The target is the export cytoplasm protein SecA ATPase RNA helicase from Bacillales.

Target sequence: MIEIKVNEQILPAQLATVFAASGIKRPVDDLDRLHQMLQHANLLITAWDGEKLVGVARSLTDYSYCCYLSDLAVDQQVQAKGIGRALIEETKKTNRRQRYAHPSSFKRSDGLLSKSRV

Starting minibinder: QDDEEKYYREYSPKTGKEVEYIIAPNMIYARYGDLRMVLRANPDIEDEPFTEKQIENYEQIFRELLQ

The predicted pose of the binder on its target:
Amino acid sequence: MIEIKVNEQILPAQLATVFAASGIKRPVDDLDRLHQMLQHANLLITAWDGEKLVGVARSLTDYSYCCYLSDLAVDQQVQAKGIGRALIEETKKTNRRQRYAHPSSFKRSDGLLSKSRV
Amino acid sequence: QDDEEKYYREYSPKTGKEVEYIIAPNMIYARYGDLRMVLRANPDIEDEPFTEKQIENYEQIFRELLQ
């Protein structure tokens, strides 16, 4: 059964493995570069077949206005199971959840509308 | 001709969902609501193209979004 996870931490070697298994051309032999890609992107949606990573969607997002998905990779052995769609939909859902999770907290905590807590 | 960009806009009246995308040999741009997808075939080799199978697979994913 395929499970979708949000911001589950993965190793650069795991990312390399799913990139290679998907056929997408990424720097799979440069683990330091893959590490930087994981460190500097702020939204990672992963798909799992048990303990095996079989898909990723890696995005840069502000959770408010823009979300840019730059890697969409699914293991070729499981590509016909709707995993690519699931990764995209969870990316969109996570952006929506973060946008609405703190409407009062955003207003109160950073003082966007009032610093006096009116 | 294999360097031509092709534009698609697909809409489902049933679900009201829409996806808009441009297929170039080396890059796919897609919009799905507020989500932008910028998928390069190979970020390190500018002119390396997607295979036909990769393009068909991404097109299938985009059609599935409309369901």
């Amino acid at each position: 059964m395929i499970e979708i996870k949000v911001n589950e931490q993965i190793l650069p070697a795991q990312l390399a493995t799913v990139f290679a298994a998907s056929g997408i051309k990424r720097p799979v032999d440069d683990l330091d570069r893959l590490h930087q890609m994981l460190q500097h992107a702020n939204l990672l949606i992963t798909a799992w077949d048990g303990e095996k990573l079989v898909g990723v969607a890696r995005s840069l997002t502000d959770y408010s206005y823009c979300c840019y998905l730059s890697d969409l990779a699914v293991d070729q052995q499981v590509q016909a199971k709707g995993i690519g769609r699931a990764l995209i939909e969870e990316t969109k859902k996570t952006n929506r959840r973060q946008r609405y999770a703190h409407p009062s907290s955003f207003k109160r905590s950073d003082g966007l509308l009032s610093k006096s807590r009116v | 001709q294999d360097d031509e960009e092709k534009y698609y806009r697909e809409y489902s009246p049933k679900t009201g969902k829409e996806v808009e995308y441009i297929i170039a040999p080396n890059m796919i741009y897609a919009r799905y609501g507020d989500l932008r997808m910028v998928l390069r075939a190979n970020p390190d080799i500018e002119d390396e193209p997607f295979t036909e199978k990769q393009i068909e697979n991404y097109e299938q994913i985009f059609r599935e979004l409309l369901q």

Every structure and binding outcome here comes from prediction, and nothing has been measured.

The first variant is Arg36His/Asn57Tyr. Binder Arg36 sits in a strand, pairing its backbone with target Cys67 and Leu69 and resting against Tyr68, while Asn57 in the binder's helix grazes target Gln79. Introduced into the binder, the pair gives a much improved predicted affinity, and the variant becomes the incumbent. His36 keeps the same contacts, and Tyr57 lies against target Gln79. The ring's extra surface may help, though neither swap is tested alone.

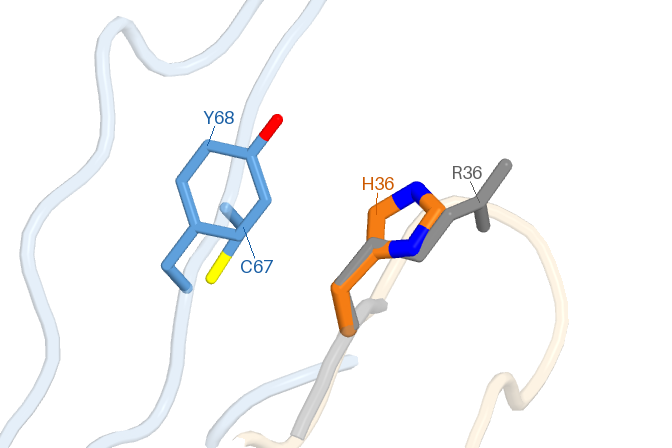
Arg36His beside target Cys67 and Tyr68, with the old side chain gray, the new one orange and target residues blue. Dashes in these pictures mark polar contacts in a single prediction; the text counts only contacts that most of the models share.

Met37Leu/Asn42Asp changes a strand methionine touching target Leu69 and Ile88 and a loop asparagine touching target Lys25. The pair appears highly detrimental to predicted binding and is dropped. Asp42 gains a salt bridge to target Arg33, but Leu37 misses Ile88, and binder Lys17 and Tyr32 both lose target Glu89. The new contacts may not make up for those losses on the target helix.

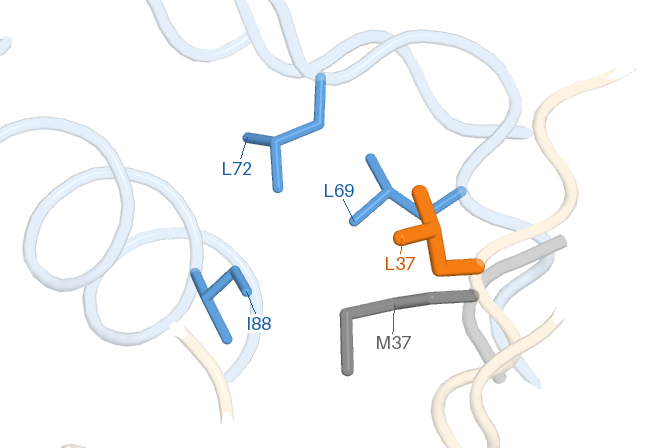
Met37Leu with target Leu69, Leu72 and Ile88.

Arg40Asn alters a strand residue whose backbone hydrogen-bonds to target Arg26. Judged against the incumbent, it confers diminished binding in the model and is set aside. The backbone bond survives and binder Asp34 gains a salt bridge to target Lys92, so the contacts do not explain the decline.

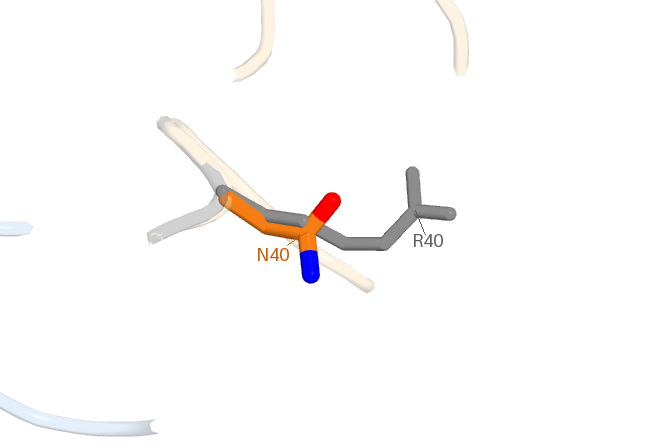
Arg40Asn, with no target residue near enough to draw.

Leu35Phe/Met37Leu/Gln67Asn replaces a strand leucine nestled against target Cys67, Leu69 and Thr91, the methionine touching target Leu69 and Ile88, and a terminal glutamine skimming target Arg85. The computed binding call is a large loss, and the incumbent stays. Phe35 reaches target Ile88, while binder Leu37 and Tyr32 lose it, and binder Lys17 loses its salt bridge. The bulky ring may disturb this hydrophobic cluster, but its effect cannot be separated from the other swaps.

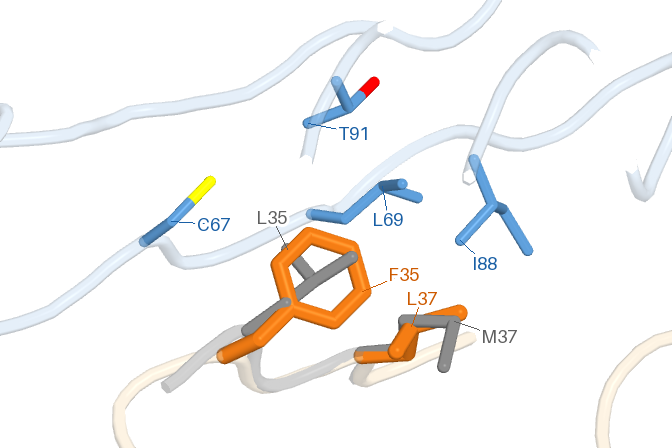
Leu35Phe/Met37Leu with target Cys67, Leu69, Ile88 and Thr91.

Ala41Ile/Leu65Val changes a loop alanine in faint contact with target Lys25 and Arg26 and a helix leucine lying against target Arg85, Ile88 and Glu89. When introduced into this binder, the pair is predicted to impair binding severely, and it is discarded. The binder can no longer be placed reliably. Valine is shorter and less suited to a helix, which may matter, as may the added bulk at 41.

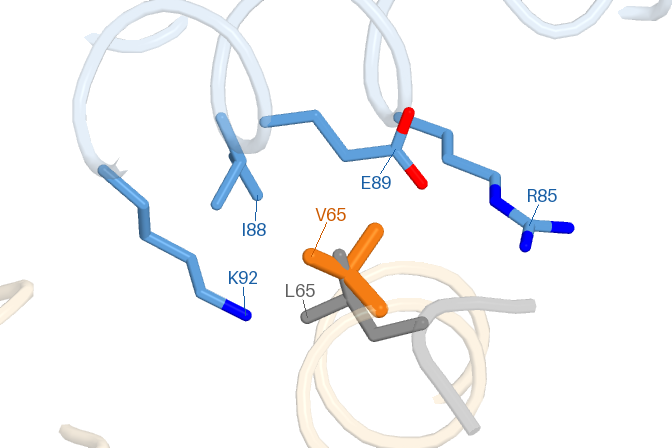
Leu65Val with target Arg85, Ile88, Glu89 and Lys92.

Leu35Glu changes only the leucine contacting target Cys67, Leu69 and Thr91. When it is modeled, the complex is strongly destabilized, so leucine stays. No dependable bound arrangement emerges, probably because burying a charge in this largely nonpolar patch is costly.

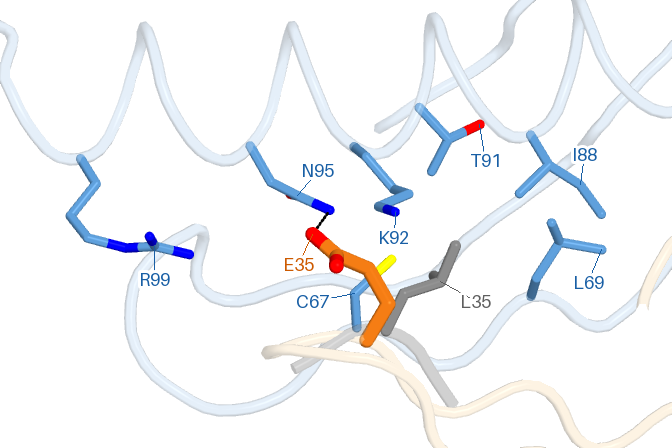
Leu35Glu with nearby target residues, including Cys67, Leu69, Ile88 and Thr91.

Asp34Asn/Leu39Ile alters a loop aspartate salt-bridged to target Arg99 and a strand leucine brushing target Leu69 through Leu72. The swaps leave predicted affinity roughly conserved and are not adopted. Asn34 trades the salt bridge for hydrogen bonds to the backbone of target Tyr65 and Cys67. Ile39 meets target Leu72, and binder Ala41 gains a backbone bond to target Lys25. Gains and losses may cancel.

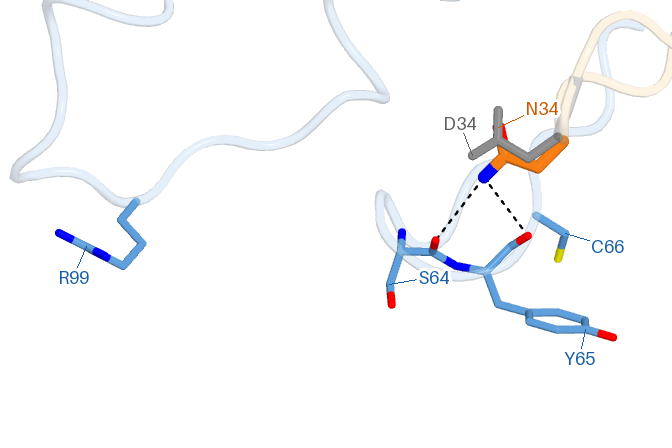
Asp34Asn with target Ser64, Tyr65, Cys66 and Arg99.

Tyr32Phe/Asn42Lys changes a strand tyrosine that contacts target Ile88, Glu89 and Lys92 and hydrogen-bonds to Glu89, along with the asparagine beside target Lys25. Against the incumbent, the pair confers greatly diminished predicted binding and is dropped. Phe32 and binder Lys17 lose target Glu89, binder Met37 loses target Ile88, and Lys42 scarcely reaches Lys25. The missing hydroxyl and repulsion between the lysines are both plausible causes.

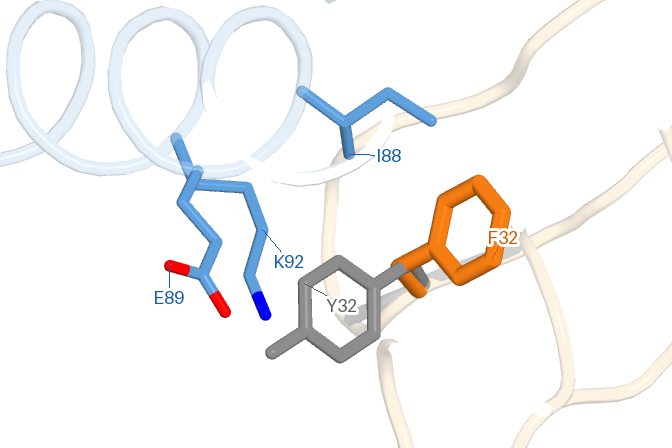
Tyr32Phe with target Ile88, Glu89 and Lys92.

Tyr29Arg replaces a strand residue with no lasting target contact. The computed binding call is a gain, making this variant the incumbent. Arg29 makes no consistent contact either, so the interface offers no direct explanation.

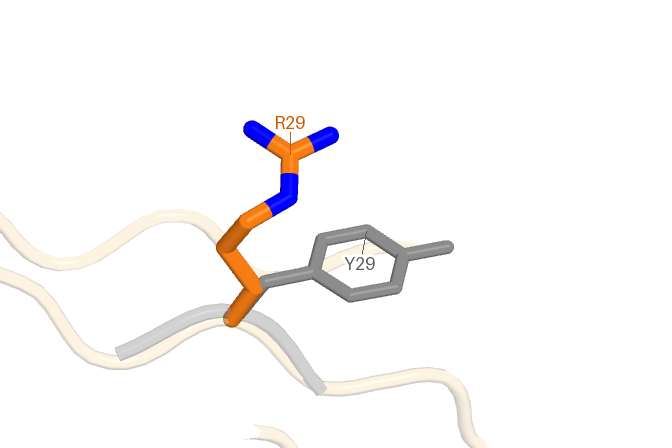
Tyr29Arg, with no target residue within drawing range.

Asn42Arg/Tyr57Phe changes the residues resting on target Lys25 and Gln79, respectively. In this binder, the pair is expected to impair binding sharply, and it is not kept. Both contacts persist and Phe57 adds target Val74, but binder Leu39 loses its packing against target Asp71 and Leu72. That loss, or a positive charge beside target Lys25, could be responsible.

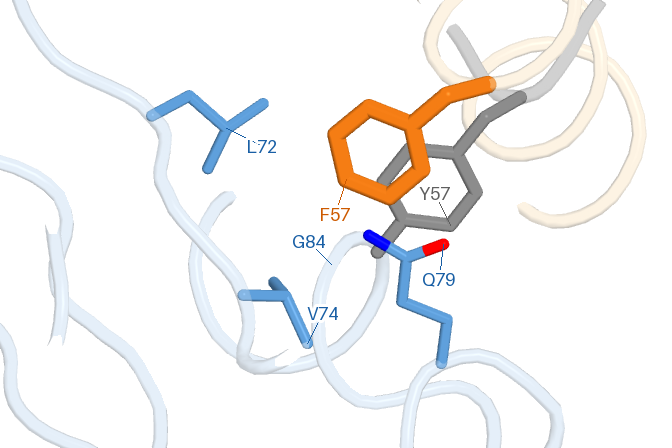
Tyr57Phe with target Leu72, Val74, Gln79 and Gly84.

Met37Leu/Ala41Pro/Tyr57Glu replaces the methionine on target Leu69 and Ile88, the alanine skimming target Ile24 through Arg26, and the tyrosine on target Gln79. The modeled complex is greatly destabilized, and the incumbent stands. Leu37 keeps both partners this time and Pro41 meets the backbone of target Lys25, but Glu57 leaves Gln79 and only grazes target Gln76. Losing the ring may contribute, though Met37Leu is also shared with earlier large losses.

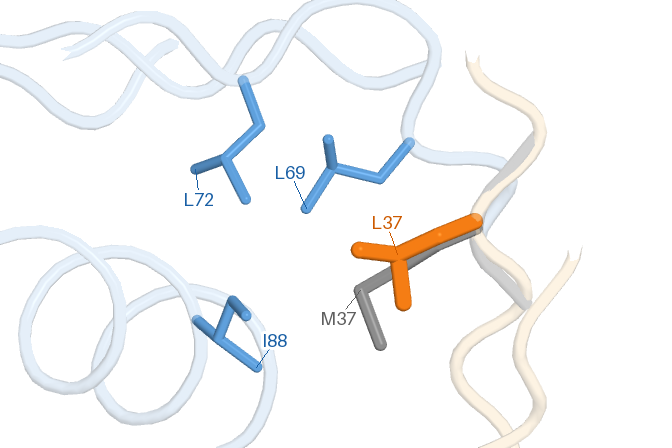
Met37Leu beside target Leu69, Leu72 and Ile88.

Leu35Gln puts a neutral amide in place of the leucine against target Cys67, Leu69 and Thr91. It gives a compromised predicted affinity and is set aside. Gln35 touches target Cys67, Thr91 and Lys92 and hydrogen-bonds to the backbone of Ile88, but loses Leu69. The patch seems to tolerate an amide better than glutamate's charge while still preferring leucine.

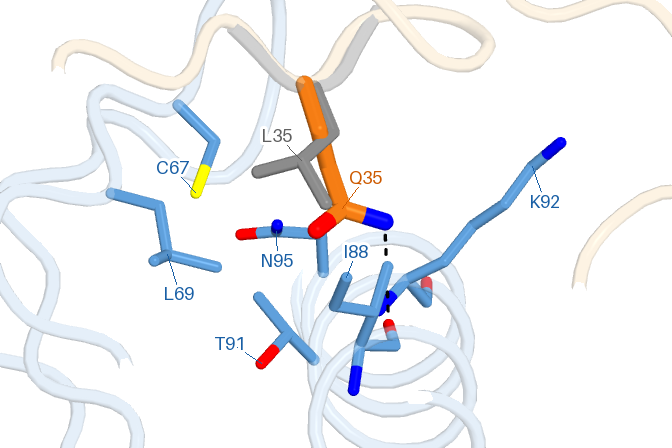
Leu35Gln with target Cys67, Leu69, Ile88, Thr91, Lys92 and Asn95.

Arg40Asp reverses the charge of the residue whose backbone bonds to target Arg26. It appears largely inconsequential for predicted binding, and arginine is retained. Asp40 makes the same bond, which needs no particular side chain, although that leaves the earlier decline with asparagine unexplained.

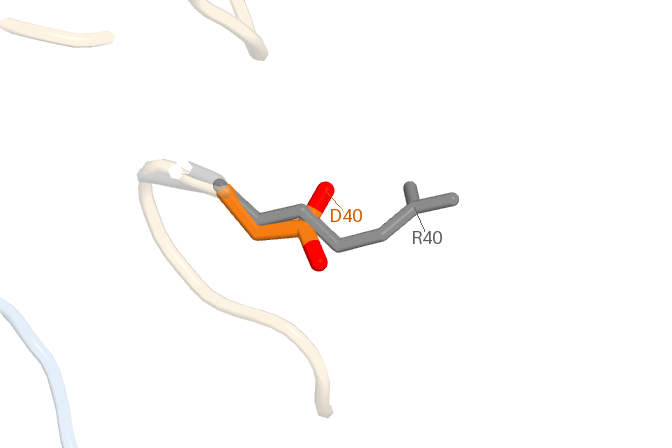
Arg40Asp, with no target residue close enough to show.

Leu35Met/Leu39Ile/Ala41Leu changes the leucine on target Cys67, Leu69 and Thr91, the leucine now lying along target Ser70 through Leu72, and the alanine near target Ile24 through Arg26. The combination appears very detrimental to modeled binding and is discarded. There is no trustworthy complex to inspect. Because Leu39Ile was tolerated in another variant, suspicion leans toward positions 35 and 41.

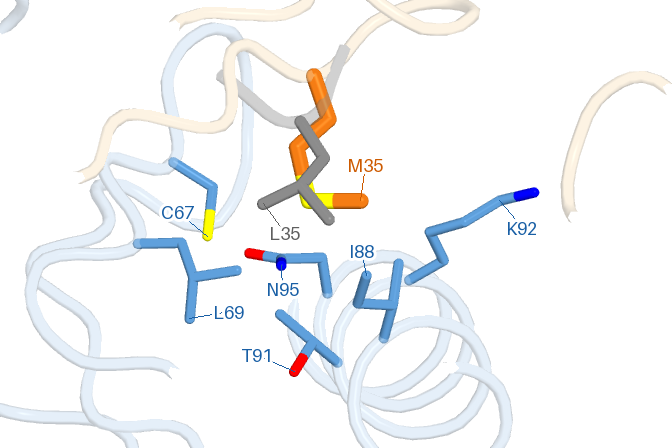
Leu35Met with nearby target residues, including Cys67, Leu69, Ile88 and Thr91.

Tyr32Ile/Gly33Ser/Glu64Asp alters the tyrosine spanning target Ile88, Glu89 and Lys92, a loop glycine just reaching target Lys92, and a helix glutamate against target Arg85. Judged against the incumbent, it confers far weaker predicted binding and is dropped. The model finds no convincing placement. Isoleucine cannot supply tyrosine's side-chain hydrogen bond, serine may strain the loop, and aspartate suits helices less well, so any of them could contribute.

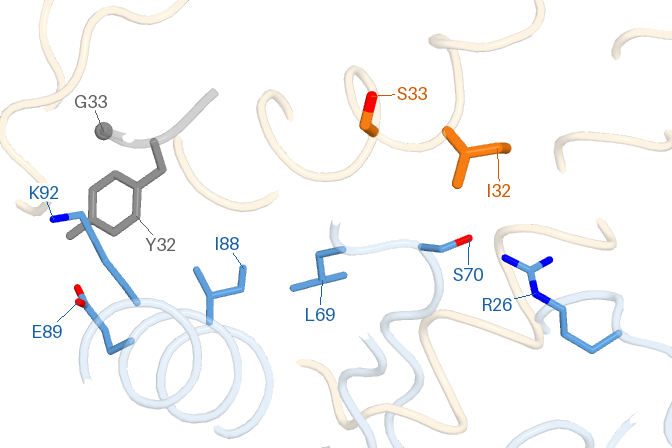
Tyr32Ile/Gly33Ser laid onto the earlier design's pose, with target residues including Ile88, Glu89 and Lys92.

Glu10Leu/Arg40Asn/Ile45Asn changes strand residue Glu10 and loop residue Ile45, neither in regular contact with the target, plus the arginine whose backbone bonds to target Arg26. The computed binding call is a gain, and the variant becomes the incumbent. Asn40 keeps the bond, while Leu10 and Asn45 find no steady partners. Binder Glu48 now meets target Lys25, and binder Leu39 loses target Leu72. Arg40Asn alone was unfavorable earlier, so the benefit probably depends on the other swaps or the changed background.

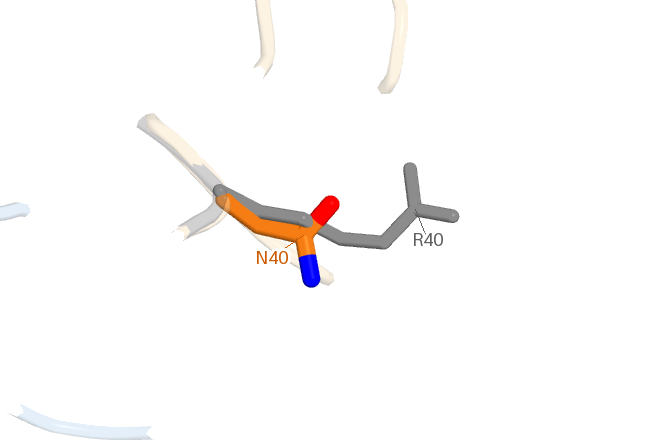
Arg40Asn in the triple variant, with no target residue near enough to draw.

The best design overall carries Glu10Leu/Tyr29Arg/Arg36His/Arg40Asn/Ile45Asn/Asn57Tyr. It is predicted to bind far better than the start, and its interface is modeled with confidence.

Final sequence: QDDEEKYYRLYSPKTGKEVEYIIAPNMIRARYGDLHMVLNANPDNEDEPFTEKQIEYYEQIFRELLQ

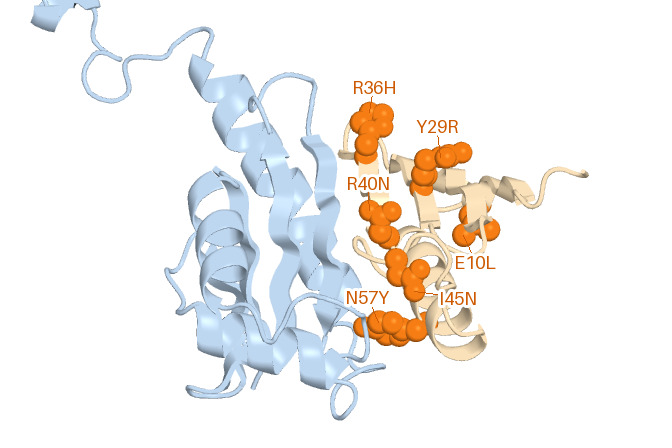
The final complex, with the target pale blue, the binder pale orange and side chains that differ from the start as orange spheres.

The predictions favor a binder strand that pairs with target Cys67 and Leu69 through the backbone of positions 36 and 38, with hydrophobic side chains alongside. Leucine at binder position 35 has the clearest support, since both glutamate and glutamine lower predicted binding on their own. Evidence from combined swaps favors methionine at 37 to span target Leu69 and Ile88, tyrosine at 57 against target Gln79, and leucine at 65 against the target helix. It also favors holding target Glu89 with both a hydrogen bond from binder Tyr32 and a salt bridge from binder Lys17.

Binder position 40 contacts the target through its backbone and accepts aspartate, and positions outside the interface, such as 29, can still bring predicted gains. The predictions argue against polar residues at 35. More tentatively, they argue against leucine at 37, larger residues at 41, charges at 42 and replacing the tyrosines at 32 or 57, each of which appears only alongside other swaps but always in a large predicted loss.